User: What surface does this 65-residue minibinder cover on its target, an EthD domain-containing protein from Novosphingobium?

Target: MARVLGDRIDRQTAAVFAGTEITITAGDGPVFVVMPLRRVPSLSHDDFMDQWFGRHAALGEKVEGVRYRQNHVDATATADLAGRVGLSFPPMDGLTESYFDVLDGALALLSREDVAVGAIEDEKRFIHHPTSQFALYETLWRS

Starting binder: EHRRFKVIVFVLGDGVPVQLSVTPDGTAAAVKITDDPDQTIDPETVRSQASDELLRIVREVIAAR

Computed backbone of the complex, before any changes:
């Protein structure tokens, strides 16, 4: 079997995602919030997409200063890639990203009333938050 | 509305969570931010986590789109 990852990587926890990145509000930055999303159990994936892309994206467009992207999973492409590289494809319906110039900007966003009350309450309609943990990342390099 | 194909690889190298992302426009690597003041990561450590073969396969998948 071809070795596609270095020996120091934990292959049991490594994962892949392939999909379409859609820019909801323009912008970029070296710091970003990422949130892999799992739907609430009562919804199909298509119902989740109707809520998330079909309706919820417009709420994100109204949040001033947010640089927001939705990554829509391509399950067939992800499964093919996962098989080729020998990694897992965890259950996920999508992945959000929000970009900032500095860490304090990301922390300030998460404290805003329109985010903490408005957007997060709407998310409870279709996102299973206990299994949809966000994390903060800092870009080290790009080519 | 901008759309592009994107591949993300989540890896854990030496206990450090790293995200590699690849699009037709290029490749980026990012490290998870923690409150641990002793956690530092060398950019070359991140590069060593992804093999040339991994990146080649990912770029082939992107090119097929």
């Amino acid at each position: 079997m071809a070795r596609v990852l270095g020996d120091r990587i934990d292959r049991q926890t490594a994962a892949v995602f392939a999909g379409t990145e859609i820019t909801i509000t323009a912008g970029d930055g070296p710091v970003f919030v990422v949130m892999p999303l799992r739907r609430v159990p009562s919804l199909s994936h298509d119902d989740f997409m109707d809520q998330w892309f079909g309706r919820h994206a417009a709420l994100g467009e109204k949040v001033e200063g947010v640089r927001y992207r939705q990554n829509h999973v391509d399950a067939t492409a992800t499964a093919d890639l996962a098989g080729r590289v020998g990694l897992s494809f965890p259950p996920m319906d999508g992945l959000t990203e929000s970009y900032f110039d500095v860490l304090d900007g990301a922390l300030a966003l998460l404290s805003r009333e329109d985010v903490a009350v408005g957007a997060i309450e709407d998310e409870k309609r279709f996102i299973h938050h206990p299994t949809s943990q966000f994390a903060l990342y800092e870009t080290l390099w790009r080519s | 509305e901008h759309r592009r194909f994107k591949v993300i690889v989540f890896v854990l190298g030496d206990g450090v969570p790293v995200q590699l992302s690849v699009t037709p426009d290029g490749t980026a690597a990012a490290v998870k931010i923690t409150d641990d003041p002793d956690q530092t990561i060398d950019p070359e450590t991140v590069r060593s986590q992804a093999s040339d073969e991994l990146l080649r396969i990912v770029r082939e998948v992107i090119a097929a789109r």

Reply: It covers exposed strands of the target, a loop near the N-terminus and one side of a helix. The binder's first and third strands pair with target strands through backbone hydrogen bonds, while its second helix lies against the target's helix and loop. The structures and all effects on binding described here are computed predictions rather than measurements.

User: Take the best design so far as the parent for each variant. What does E1H do?

Reply: It is predicted to leave binding about the same. At the binder's N-terminus, glutamate touches target I22. Histidine also reaches target I24 and F53 and hydrogen-bonds to E61, but these additions bring no clear benefit, so the starting design remains the parent.

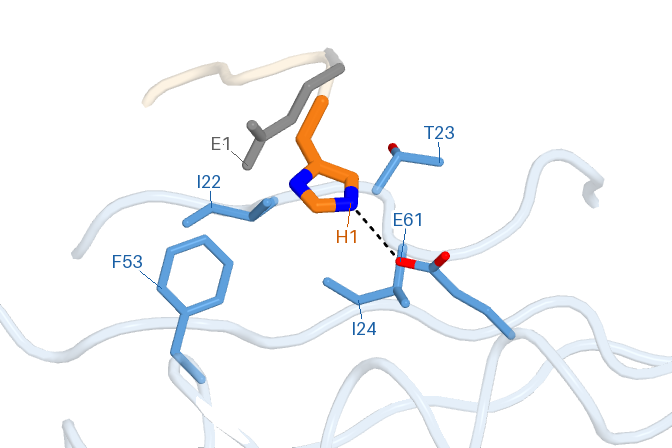
E1H beside target I22, I24, F53 and E61, with the old side chain gray, the new one orange and target residues blue. These views use one predicted model apiece and draw its polar contacts as dashes; a bond that most other predictions lack is treated as absent in the text.

User: What about R4K, in the first strand?

Reply: Affinity is expected to hold steady. Lysine keeps the backbone hydrogen bond and contact with target E21 but gives up arginine's salt bridge to it. It also removes a close approach to the positive target R69, so the loss and the relief may cancel.

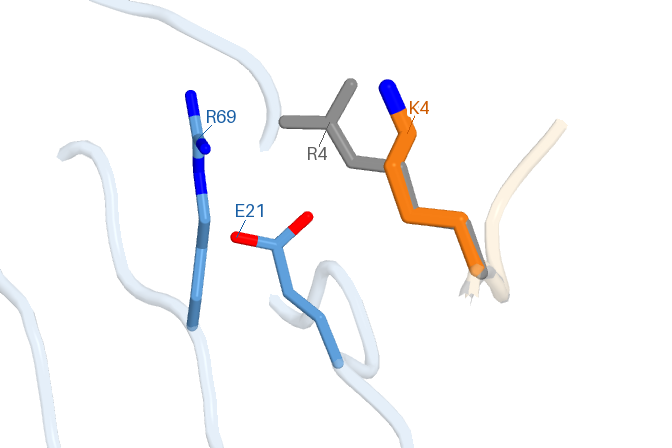
R4K with target E21 and R69.

User: And I57E, in the second helix?

Reply: This variant is predicted to bind much like the parent. Glutamate rests against target R84 and V85 as isoleucine does, and adds a salt bridge to R84. The cost of taking water away from the charges may offset that attraction.

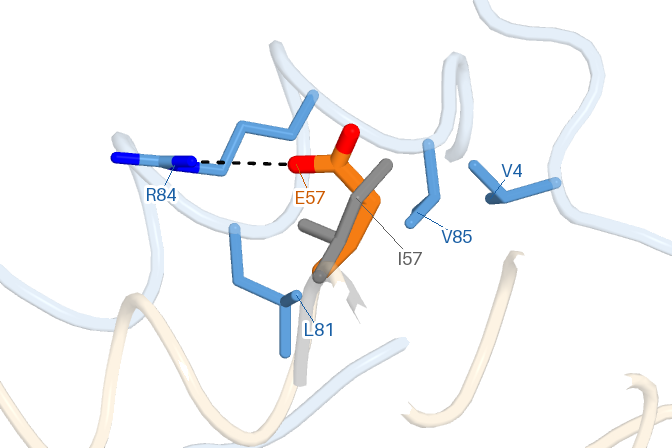
I57E near target L81, R84 and V85.

User: How does I8R fare?

Reply: It is predicted to bind more weakly. Isoleucine in the binder's first strand nestles against target F17 and L95. Arginine keeps the backbone pairing and the L95 contact, trades side-chain contact with F17 for target F32, and gains a salt bridge to E97 and a hydrogen bond to Y99. These polar bonds probably fail to repay the cost of putting a charge on a hydrophobic patch. Isoleucine stays.

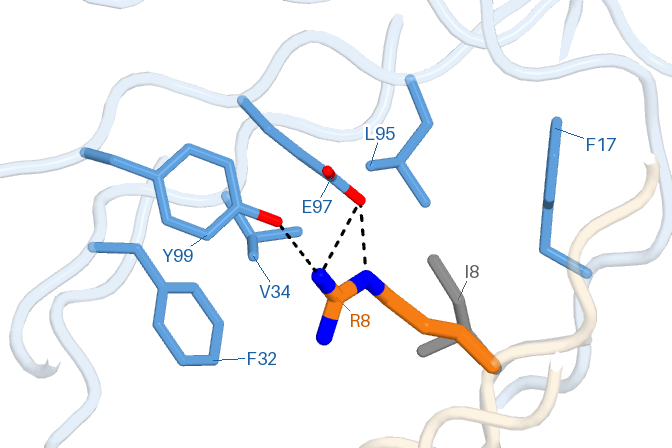
I8R among target F17, F32, L95, E97 and Y99.

User: What happens with H2R?

Reply: No real change in affinity is expected. Both residues hold target T23 through a backbone hydrogen bond at the start of the binder's first strand, an interaction that needs no particular side chain.

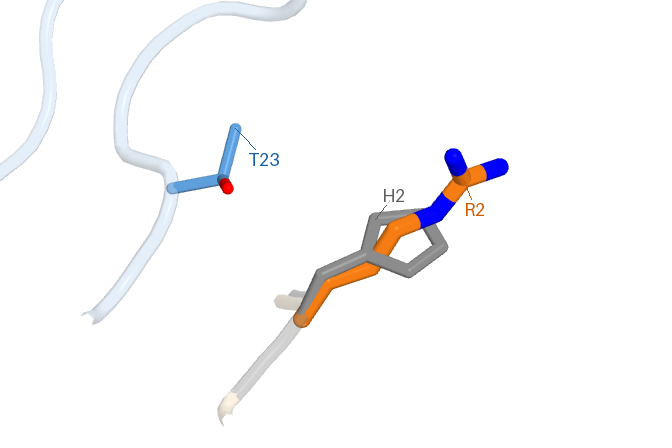
H2R opposite target T23.

User: Back at the first position, what does E1R do?

Reply: Predicted binding is about level with the parent. Arginine retains the contact with target I22, reaches I24 and forms a salt bridge with target E61. Since glutamate, histidine and arginine all fare alike, this end of the binder probably contributes little.

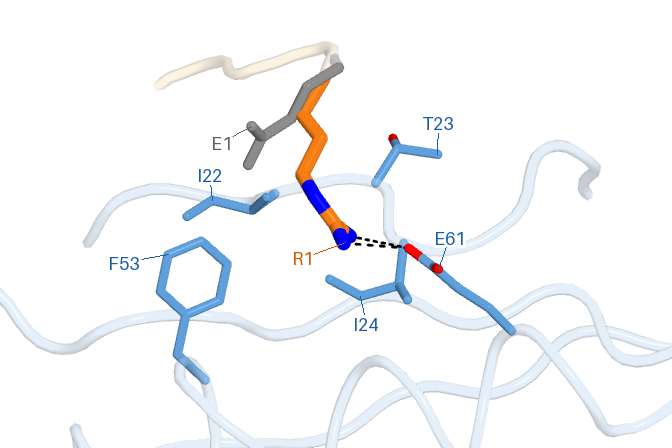
E1R with target I22, I24 and E61.

User: How about V7I?

Reply: The replacement is expected to be neutral. Valine in the binder's first strand touches target L81, and the slightly larger isoleucine reaches target A18 too. There appears to be room for the extra carbon but little reward for it.

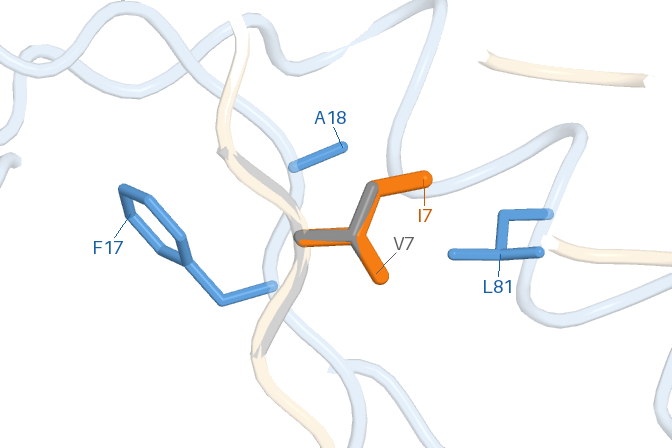
V7I near target F17, A18 and L81.

User: And I33L, in the loop after the third strand?

Reply: Its predicted affinity is close to the parent's. Leucine preserves the backbone hydrogen bond to target L136 and the contacts with L136, Y137 and E138. It loses isoleucine's touch on target L103, which suggests that this contact is dispensable.

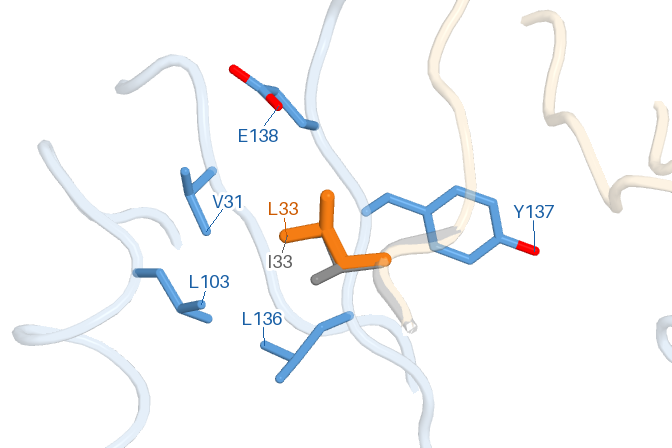
I33L with target L103, L136, Y137 and E138.

User: What comes of K6R?

Reply: It is expected neither to help nor to hurt. Lysine in the binder's first strand forms salt bridges with target E21 and E97, and arginine keeps both. It adds a hydrogen bond to target N71 and avoids the close approach to target R69, but the shared positive charge may be what matters.

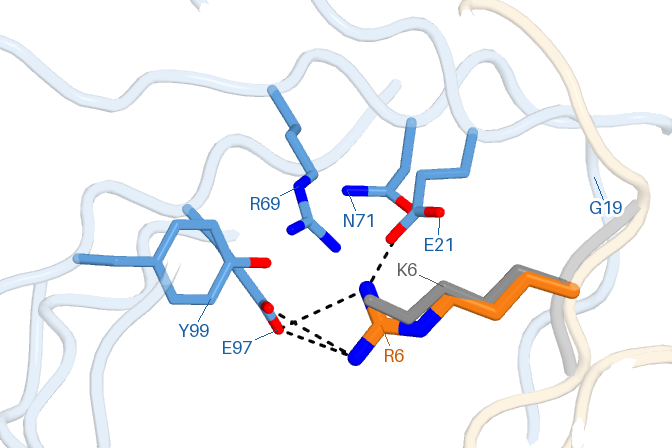
K6R among target E21, R69, N71 and E97.

User: What does L12K do farther along that strand?

Reply: Binding is predicted to stay much as it is. Leucine and lysine each make a backbone hydrogen bond to target D10, and neither side chain has a steady partner on the target, which may explain why a charge is tolerated.

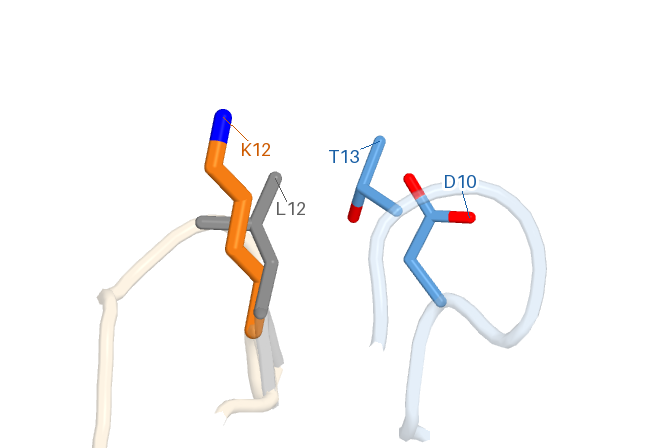
L12K beside target D10 and T13.

User: And L12M at the same position?

Reply: Again, no appreciable shift in affinity is predicted. Methionine keeps the same backbone bond to target D10, supporting the inference that this binder position works mainly through its main chain.

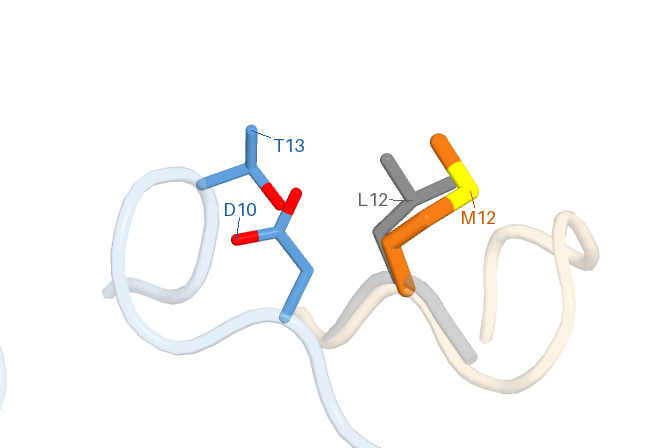
L12M beside target D10 and T13.

User: How does L54M compare with the parent?

Reply: The two are expected to bind about equally well. From the binder's second helix, leucine touches target V4, L5 and V85. Methionine, also nonpolar and of similar size, covers the same hydrophobic patch.

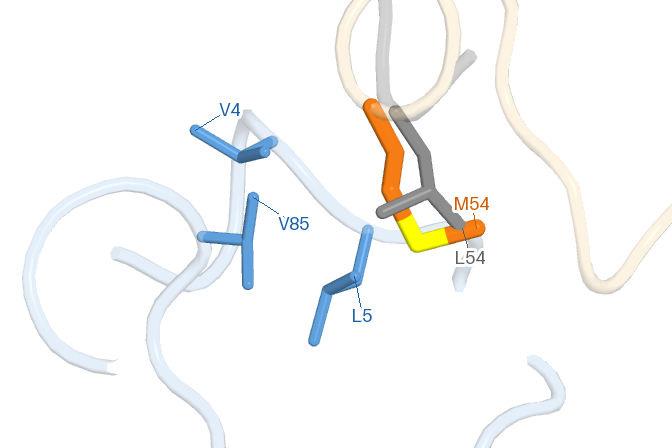
L54M with target V4, L5 and V85.

User: What about V31I, in the third strand?

Reply: It makes little difference to predicted binding. Like valine, isoleucine pairs with the backbone of target E138 and leans on target L140. Both are beta-branched residues well suited to a strand.

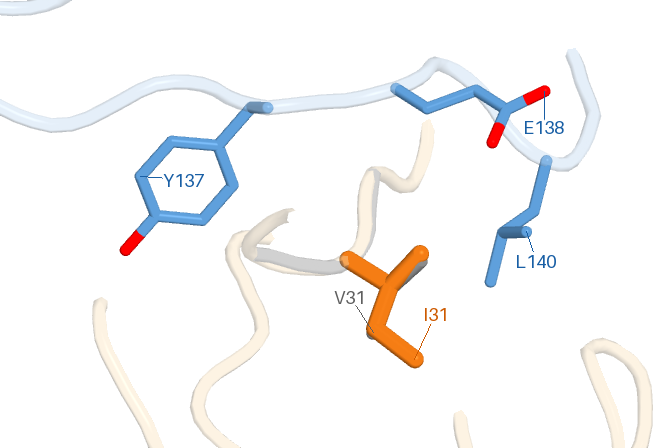
V31I along target Y137, E138 and L140.

User: What is the effect of L54W?

Reply: Expected affinity is essentially unchanged. Tryptophan meets target V4, L5 and V85 just as leucine does, so this patch seems to accept nonpolar side chains of quite different sizes. The starting design is still the parent.

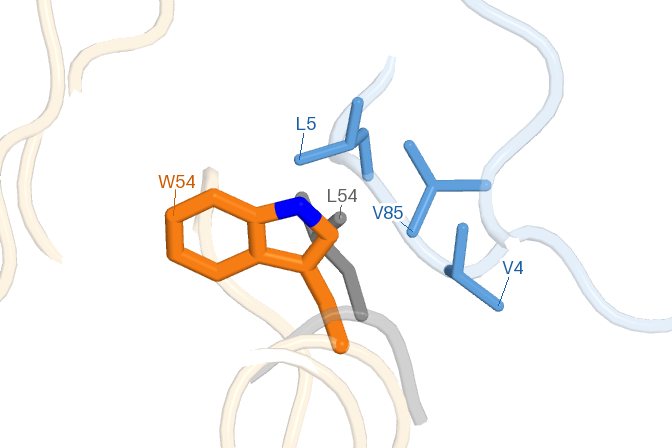
L54W with target V4, L5 and V85.

User: What happens with G13I?

Reply: This variant is predicted to bind far more tightly. Glycine at the end of the binder's first strand only grazes target R8, whereas isoleucine lies against both R8 and I9 in the target's N-terminal loop. It plausibly fills vacant space along their nonpolar portions, and may also steady the strand better than flexible glycine.

Elsewhere, binder Q49 gains a hydrogen bond to the backbone of target R8, and the backbone of binder P43 gains one to target W141, while binder L54 loses touch with target L5. The G13I variant becomes the parent.

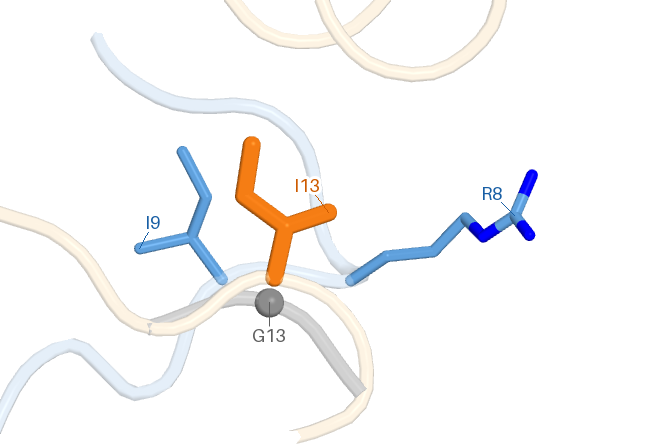
G13I beside target R8 and I9.

User: On that parent, what does A50F do?

Reply: It is expected to enhance affinity. Alanine, in the loop between the binder's helices, has no lasting contact with the target. Phenylalanine reaches target L5, and covering that hydrophobic side chain is a likely source of the gain. Next door, binder S51 adds a backbone hydrogen bond with target V4. A50F is carried forward along with G13I.

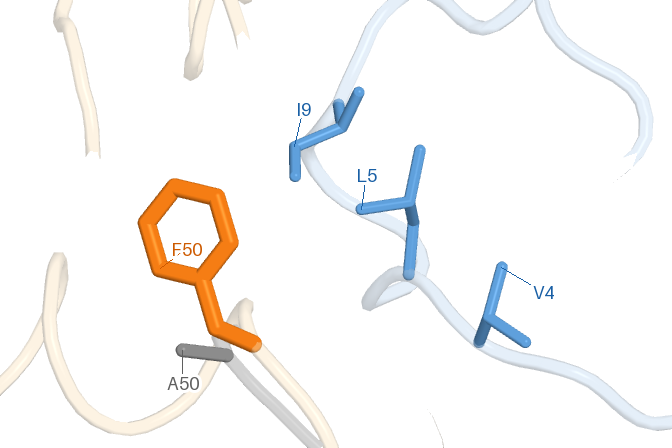
A50F near target V4, L5 and I9.

User: And F50R at that position?

Reply: Binding is predicted to be far weaker than the parent's. Arginine leaves target L5 and lies against target W141 instead, while binder V9 and F10 lose their contacts with target V16 and F17, respectively. A charged side chain seems a poor substitute for the ring beside L5, and the disturbance may spread to the first strand. The parent keeps phenylalanine.

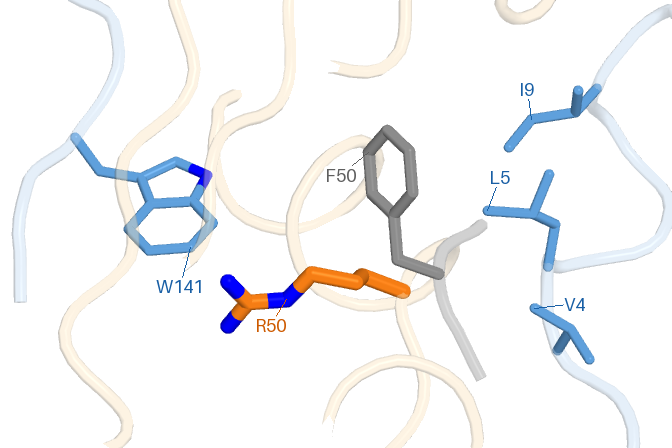
F50R with target V4, L5, I9 and W141.

User: How does V31W fare?

Reply: It is predicted to bind about as tightly as the parent. Tryptophan keeps valine's backbone bond to target E138 and its contact with target L140, and adds side-chain contact and a hydrogen bond with E138. The contacts do not explain why this brings no gain, and valine stays.

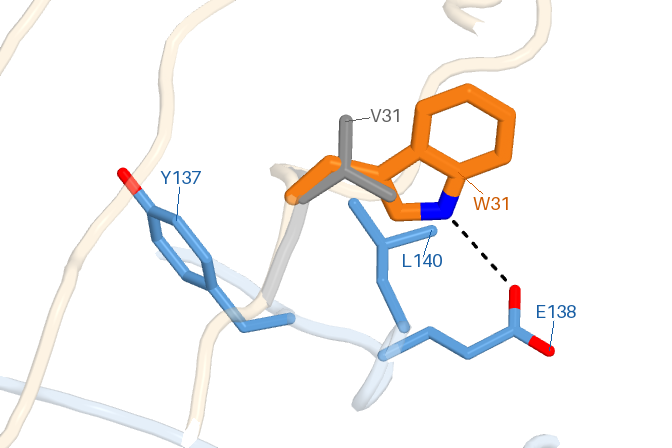
V31W along target Y137, E138 and L140.

User: Which design ranks highest overall?

Reply: The G13I/A50F variant, which is predicted to bind far more tightly than the starting design and has a confidently modelled interface.

Its sequence: EHRRFKVIVFVLIDGVPVQLSVTPDGTAAAVKITDDPDQTIDPETVRSQFSDELLRIVREVIAAR

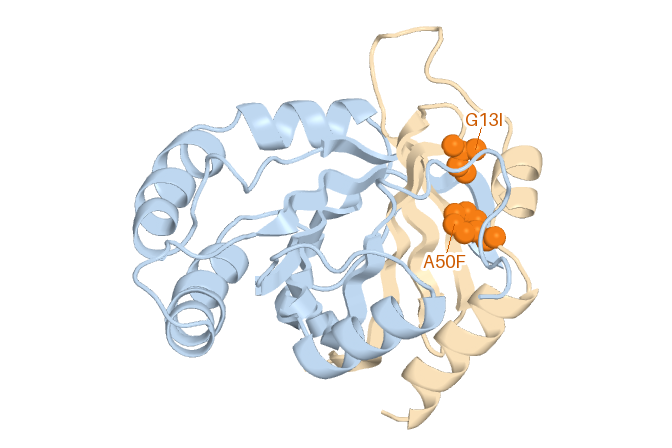
The whole final complex, with the target pale blue, the binder pale orange and the G13I/A50F side chains as orange spheres.

User: So what does this target want from a binder?

Reply: The predictions favor hydrophobic side chains against the target's N-terminal loop: isoleucine at binder position 13, beside target R8 and I9, and phenylalanine at binder position 50, on target L5. They also favor keeping isoleucine at binder position 8, against target F17 and L95.

These residues sit on a framework of backbone pairing by the binder's first and third strands. Binder positions 7, 31, 33 and 54 accept each of the nonpolar alternatives tried, with no reward for added bulk. Binder position 6 takes either lysine or arginine beside target E21 and E97, while binder positions 1, 2, 12 and 57 tolerate changes in charge.

What the predictions argue against is arginine at binder position 8 or 50, where it displaces a hydrophobic contact. They also give little reason to pursue extra salt bridges, which bring no expected gain in affinity at binder positions 1 and 57. They favor preserving the strand pairing and placing larger nonpolar side chains where a very small residue leaves the target's loop uncovered.